Nanobody variants against a LuxR family transcriptional regulator

A tryptophan on a helix, offering its broad indole ring to a binder, is the landmark of the site we are looking at. It belongs to our target, a LuxR family transcriptional regulator from Alphaproteobacteria.

Here is the target: MIGLSISQFRKLTPREVEVLTWTSQGKTAWEVSVILSISKNTVHTHLRNSKDKLDTSNVVHTIVEAVRRNQIKI

And here is the starting nanobody: ELQLVESGGGLVQAGGSLTVSCAASGFTISDYDMGWSRQAPGKERELVAYIKKDGRIAYEDTVKGRFTISRDNAKNTLYLQMNSLKPEDTAMYYCARHDLSRYQKTYWGQGTQVTVSG

Predicted complex (target, then binder):
């Protein structure tokens, strides 16, 4: 499969999927941190890493792209 | 079928206390994370108290020390005891089940109105 970018093959980790899925339902970083029992800083790191993996501009774009790649369900 | 029915809301004076209840049916509350959220007119819904199925509890900063979440597994009922109430606590209070399974969804009740005067 020549021509596919490295970002097209990158998969979200299970934790990144969880963070994005709850965020897509309108949860704030604090709410996600409570739900997942992790720090707010860790939630932000997962969001940033997800954005970088999917080569997107912001959280909303990242959620849409993750759905398009069938990496999260909404 | 899943149901969450809140009750116990009403009008209370500033500084007063009120307990709201959420009767759950169609599932066992101790199998899920449960919580209370509130929504004031013109504002977004915000989580105020959360109890994990293993019993760990978290509170939003502005309610810490004033609100207490608890559950009675025998009655399948979730509670929020609210003390030292302030006018800014006025909101519709919603019971929620947080499903952390493959669906990762929140299921809401219809809410109960709490109005704090003075």
């Amino acid at each position: 499969m020549i021509g596919l970018s490295i970002s097209q093959f990158r998969k979200l980790t299970p934790r990144e999927v969880e963070v994005l899925t709850w965020t897509s339902q309108g949860k704030t970083a604090w709410e996600v941190s409570v739900i997942l029992s992790i720090s707010k800083n860790t939630v932000h790191t997962h969001l940033r890493n997800s954005k970088d993996k999917l080569d997107t501009s912001n959280v909303v774009h990242t959620i849409v792209e993750a759905v398009r790649r069938n990496q999260i369900k909404i | 079928e899943l149901q969450l029915v809140e009750s116990g809301g009403g009008l209370v004076q500033a500084g007063g206390s009120l307990t709201v209840s959420c009767a759950a049916s169609g599932f066992t509350i101790s199998d899920y994370d449960m919580g209370w959220s509130r929504q004031a007119p013109g504002k977004e819904r915000e989580l105020v108290a959360y109890i994990k199925k293993d019993g760990r509890i978290a509170y939003e900063d502005t309610v810490k020390g004033r609100f207490t979440i608890s559950r009675d597994n025998a009655k399948n009922t979730l509670y929020l005891q609210m003390n030292s109430l302030k006018p800014e606590d006025t909101a519709m209070y919603y019971c929620a089940r947080h499903d952390l399974s493959r669906y990762q969804k929140t299921y809401w009740g219809q809410g109960t109105q709490v109005t704090v005067s003075g």

Every structure and binding outcome here is computed, with nothing measured. Numbering runs sequentially along each chain and follows no antibody scheme.

At the start, the nanobody's CDR3 holds Leu100 and Gln104 against that tryptophan, Trp22. Its CDR2 covers target Val34 and Ile35, and its framework reaches target Trp30 and Glu31. Each variant is made from, and compared with, the best design so far, which we call the parent sequence.

1. We begin with R56Y/L100Y/K105M, and the modelled interface deteriorates. In the parent sequence, Leu100 rests on target Trp22 and Ile35, while Arg56 and Lys105 only graze the target. Tyrosine may be too bulky for the leucine's place, but the variant has no reliable pose, and we cannot separate the three replacements.

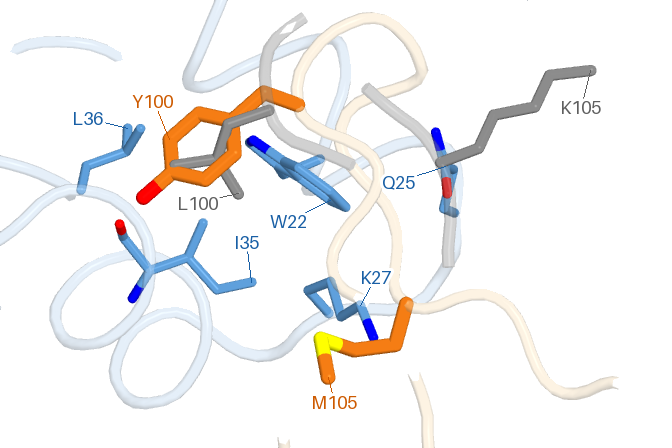
L100Y/K105M overlaid on the parent pose near target Trp22, Gln25 and Ile35, with old side chains gray, new ones orange and target residues blue. Dashes in these pictures mark polar contacts in a single prediction; some don't hold up in repeat predictions, and the text doesn't count them.

2. K105F/T106S, in CDR3, is expected to reduce affinity. Binder Lys105 lies at the fringe of target Trp22 and Gln25, and Thr106 hydrogen-bonds to target Lys27. Serine keeps a hydroxyl, yet the variant cannot be placed with confidence, so the cause stays open.

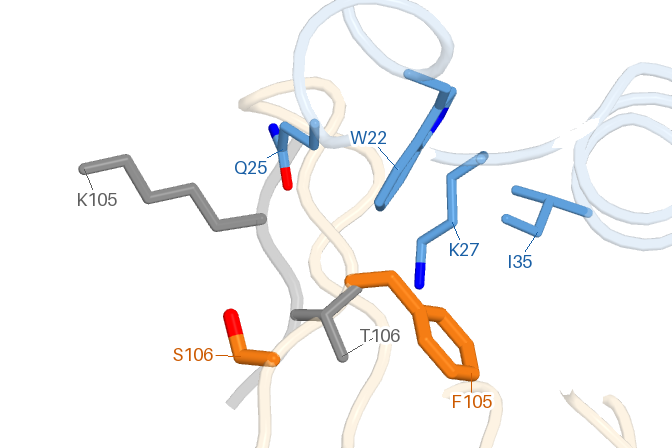
K105F/T106S on the parent pose, beside target Trp22, Gln25 and Lys27.

3. H98Y is predicted to boost binding. The CDR3 histidine packs against target Ile35 alone, whereas tyrosine reaches both Ile35 and Trp22. Its larger ring probably helps by bridging these two hydrophobic side chains. This variant becomes the parent sequence.

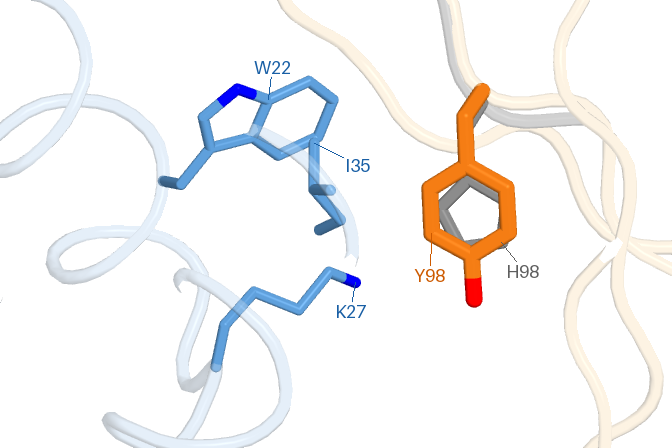
H98Y with target Trp22, Lys27 and Ile35.

4. With Y98K/L100D, we have what is expected to be a much weaker binder. Both original side chains lie against target Trp22 and Ile35, and no convincing pose emerges without them. Burying charged groups on this greasy patch would plausibly cost too much in lost hydration.

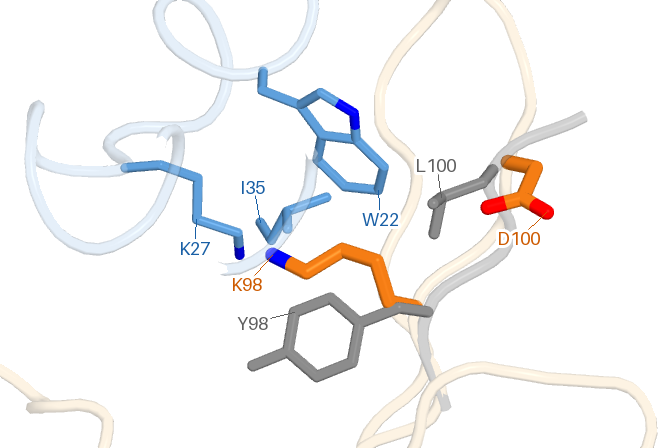
Y98K/L100D superimposed on the parent pose at target Trp22 and Ile35.

5. Over in CDR2, K52M is predicted to diminish binding sharply. In the parent sequence, Lys52 donates hydrogen bonds to target Ser37 and to the backbone of target Val34 and Ile35. Methionine has similar reach but no donor, which likely explains why the variant finds no dependable pose.

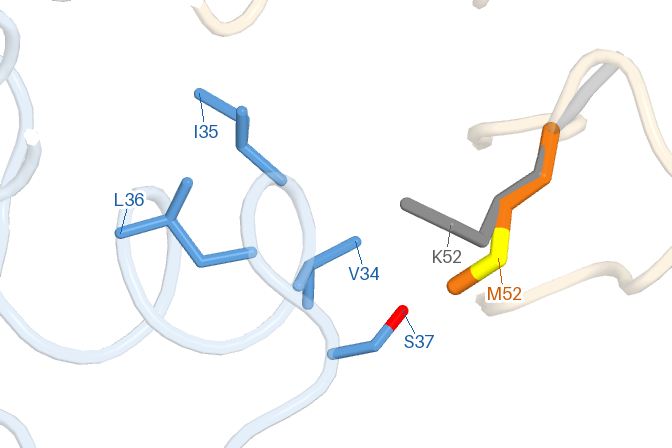
K52M on the parent pose, next to target Val34, Ile35 and Ser37.

6. For Y98R/D99L/K105D, the predicted effect is strongly negative. Binder Asp99 and Lys105 make only glancing contact, so losing the Tyr98 ring from target Trp22 and Ile35 is the natural suspect. With three replacements and no trustworthy pose, that remains an inference.

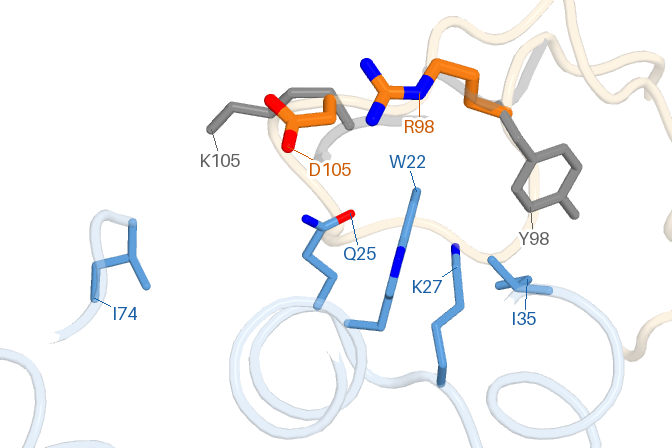
Y98R/K105D overlaid on the parent pose, with target Trp22, Gln25 and Ile35.

7. R56S/Q104Y leaves predicted binding about the same. Serine gives up a marginal contact between CDR2 and target Ser37. Tyrosine loses the glutamine's hydrogen bond to target Trp22, but keeps the packing against Glu18, Thr21 and Trp22 and the backbone hydrogen bond to target Gln25, which may be enough. Neither replacement is carried forward.

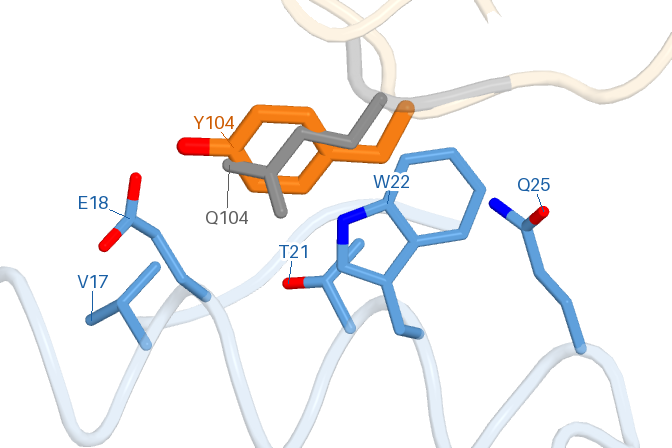
Q104Y among target Glu18, Thr21, Trp22 and Gln25.

8. With D99S, the modelled interface deteriorates. Either side chain merely brushes target Trp22, but its neighbours rearrange. Binder Leu100 leaves target Trp22 and Ile35, and Gln104 leaves target Thr21, while binder Arg102 moves onto Thr21, Trp22 and Gln25. The aspartate may therefore help hold CDR3 in shape.

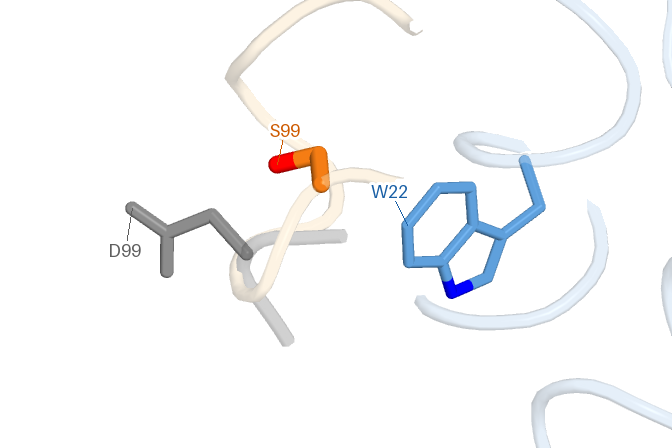
D99S beside target Trp22.

9. Next is A58E/Q104F, whose predicted effect is neutral. Glutamate in CDR2 leans on target Val34 as alanine does. Phenylalanine drops the hydrogen bond to target Trp22 while preserving the glutamine's packing and its backbone bond to target Gln25. The parent sequence stays as it is.

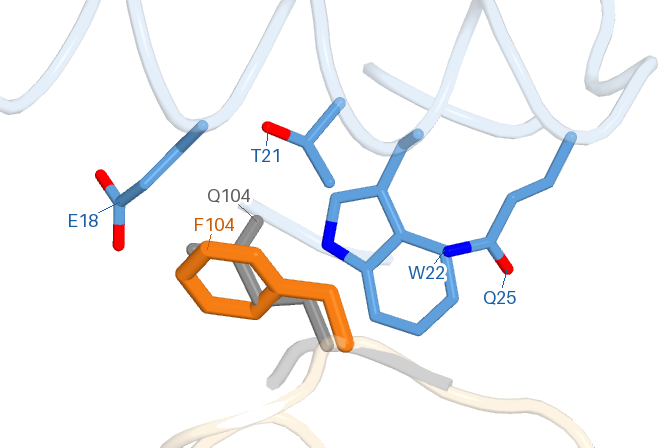
Q104F with target Glu18, Thr21, Trp22 and Gln25.

10. Y98L is expected to reduce affinity greatly. Tyrosine spans target Trp22 and Ile35, whereas leucine yields no credible pose. Since histidine also supports a complex, this position seems to need a flat aromatic ring more than hydrophobicity alone.

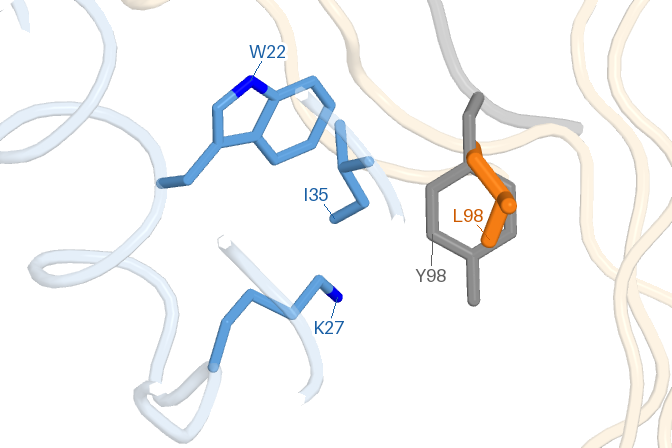
Y98L on the parent pose, near target Trp22, Lys27 and Ile35.

11. With Q104Y on its own, expected affinity is essentially unchanged. The ring still covers target Glu18, Thr21 and Trp22, although here the hydrogen bonds to both Trp22 and Gln25 are absent. Packing may make up for them. We keep the parent sequence.

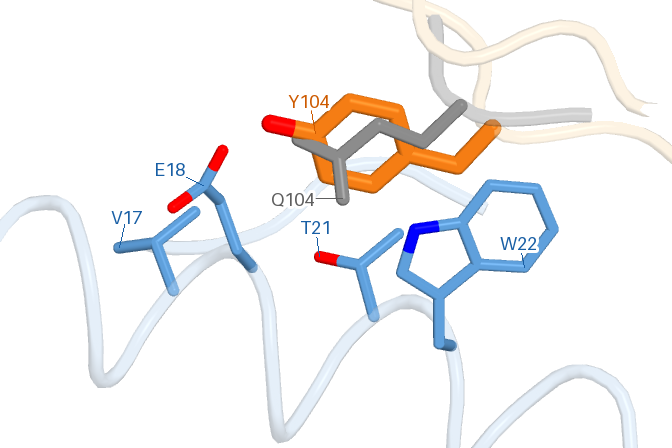
Q104Y alongside target Val17, Glu18, Thr21 and Trp22.

12. Y103Q/T106D is expected to enhance affinity. Aspartate turns the hydrogen bond with target Lys27 into a salt bridge. Binder position 103 shifts its faint contact from target Gln25 to Thr21, and binder Gln104 stops packing against Thr21. The charge pairing is an appealing explanation, though neither replacement is tested alone. Both enter the parent sequence.

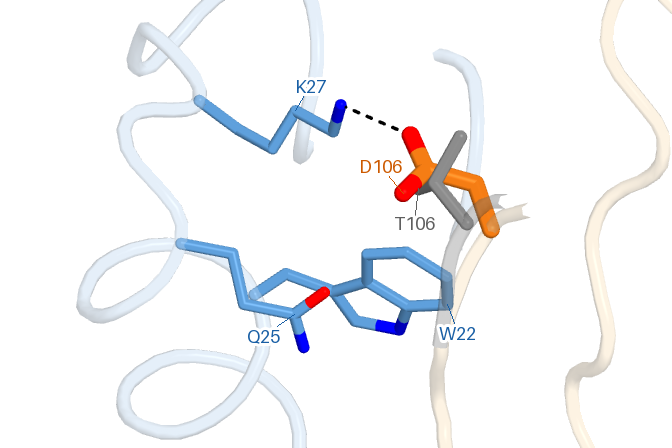
T106D with target Trp22, Gln25 and Lys27.

13. Under D33W/A58V, the modelled interface deteriorates severely. In the parent sequence, Asp33 of CDR1 just reaches target Ile35, and Ala58 sits against target Val34. Both new side chains are larger, so crowding is plausible, but there is no reliable pose in which to check.

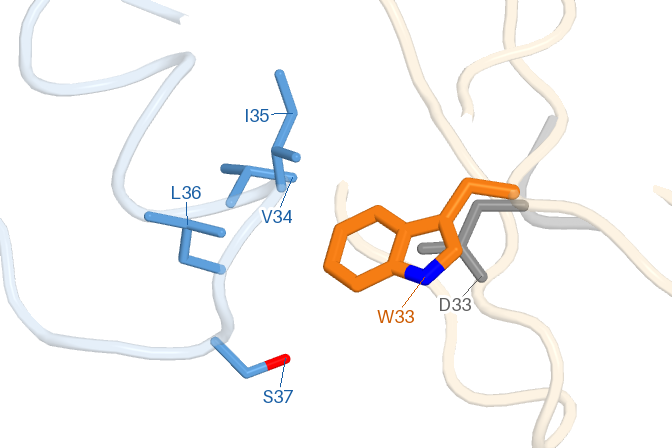
D33W superimposed on the parent pose by target Val34, Ile35 and Ser37.

14. R102G/Q104P/D106T is expected to be a stronger binder. Proline packs against target Thr21 and Trp22 and retains the backbone bond to Gln25, while binder Gln103 gains a hydrogen bond to the backbone of target Lys73. Position 106 returns from a salt bridge to a hydrogen bond with target Lys27, and position 102 has no steady contact before or after. Flexible glycine and rigid proline may together reshape the loop favorably. All three replacements are carried forward.

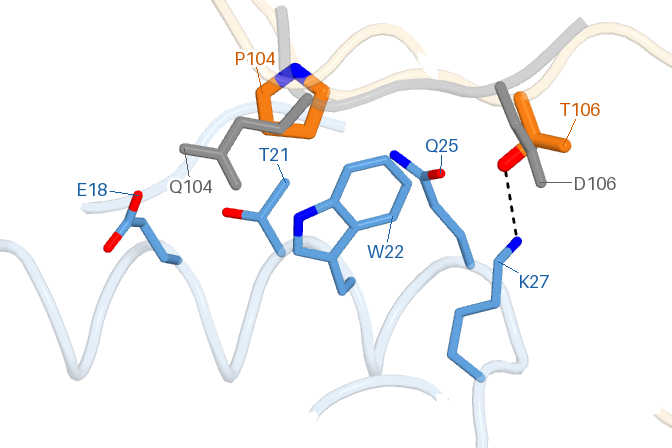
Q104P/D106T with target Thr21, Trp22, Gln25 and Lys27.

15. For D33S, the predicted effect is negative. Serine loses the aspartate's light touch on target Ile35, and binder Lys52 loses its hydrogen bond to that residue's backbone. Perhaps the aspartate's negative charge helps to position the lysine.

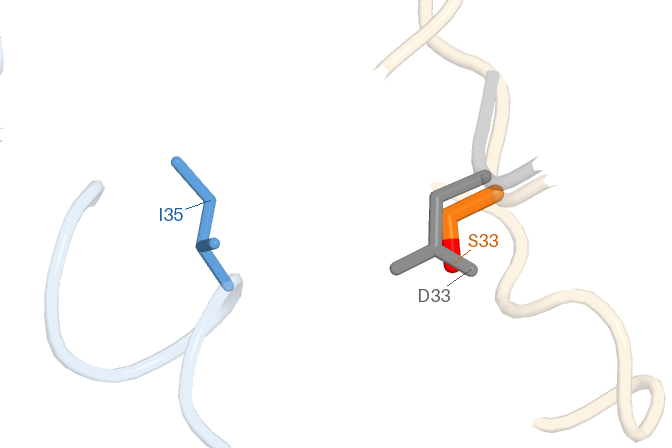
D33S near target Ile35.

16. L100P is predicted to diminish binding. Leucine lies against target Trp22 and Ile35, whereas proline only skims Glu18 and Trp22. Binder Gln103 also loses its bond to target Lys73, although Lys52 gains one to the backbone of target Val34. Proline probably lacks the reach and may distort the loop.

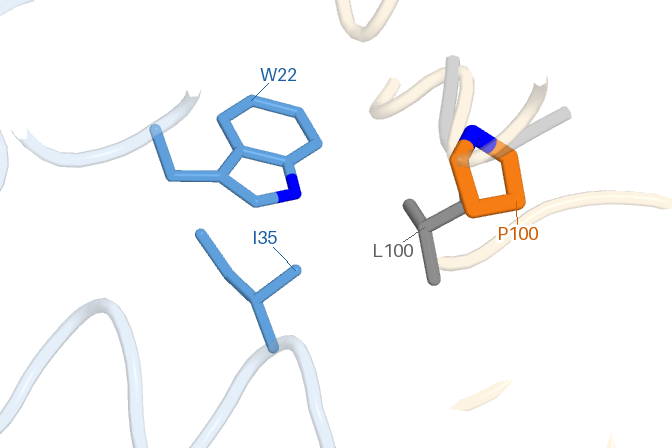
L100P beside target Trp22 and Ile35.

17. K52I/D99L/T106F is expected to be a far weaker binder. These hydrophobic side chains cannot reproduce the hydrogen bonds from Lys52 to target Ile35 and Ser37, or from Thr106 to target Lys27, and no settled pose appears. Positions 52 and 99 each fare poorly when replaced alone, so several losses may add up.

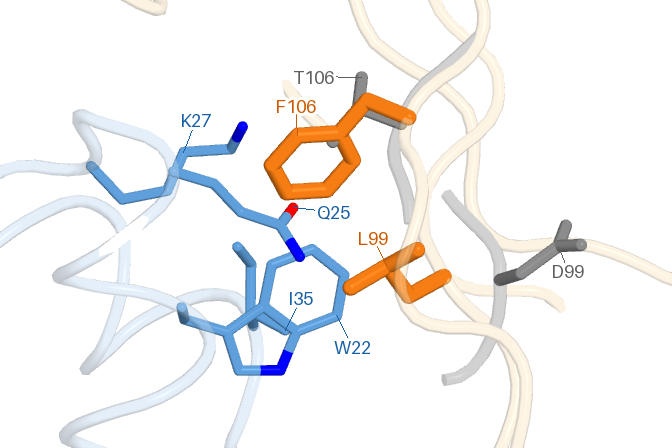
D99L/T106F on the parent pose, with target Trp22, Gln25 and Lys27.

18. Q103G/P104I is expected to reduce affinity. Glycine gives up the hydrogen bond to the backbone of target Lys73. Isoleucine keeps the proline's contacts and adds target Glu18, so the cost may lie in that missing bond, a looser loop, or both.

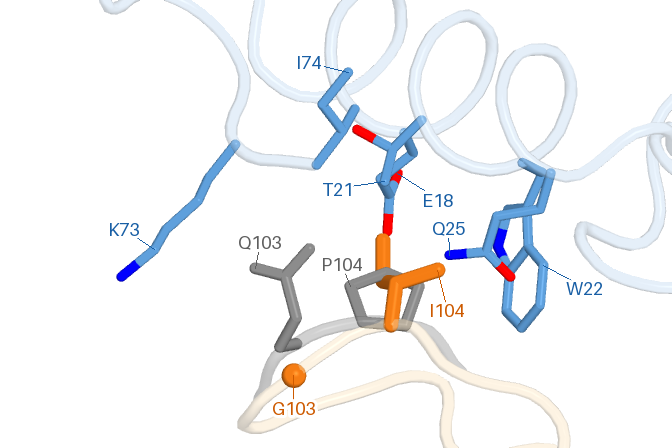
Q103G/P104I among target Glu18, Thr21, Trp22, Gln25 and Lys73.

The best design overall is variant 14, which differs from the start by H98Y/R102G/Y103Q/Q104P. Its interface is modelled with confidence, and it is predicted to bind far better than the starting nanobody.

Here is its sequence: ELQLVESGGGLVQAGGSLTVSCAASGFTISDYDMGWSRQAPGKERELVAYIKKDGRIAYEDTVKGRFTISRDNAKNTLYLQMNSLKPEDTAMYYCARYDLSGQPKTYWGQGTQVTVSG

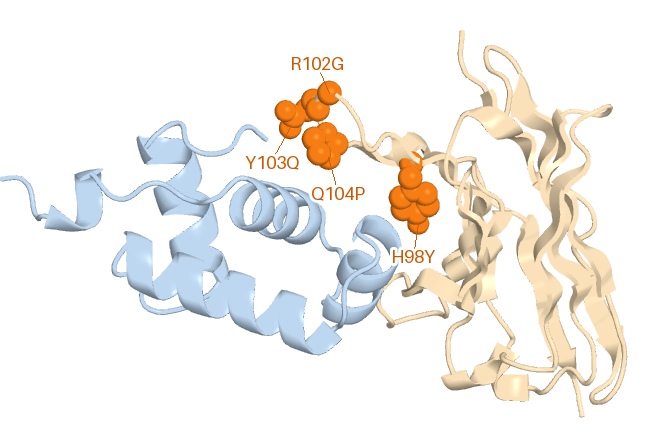
The whole final complex, with the target pale blue, the binder pale orange and side chains that differ from the start as orange spheres.

So what does this target want from a binder? The predictions favor covering target Trp22 and Ile35 with an aromatic ring at binder position 98, preferably tyrosine, and a leucine at 100. They also favor a donor, lysine, at 52 for target Ser37 and the Ile35 backbone. Around this core, binder Tyr50 and Ala58 meet target Val34, and framework Leu47 and Glu60 meet target Trp30, although none of these four is varied alone.

Toward the edge, binder position 104 accepts several side chains that pack against target Trp22, and the favored combination is Gly102, Gln103 and Pro104. Threonine or aspartate at 106 supplies a polar partner for target Lys27.

The predictions argue against charge on the hydrophobic patch, leucine at 98, proline at 100 and hydrophobic replacements for Lys52. They also favor keeping binder Asp33 and Asp99, which hardly touch the target but appear to support the residues that do.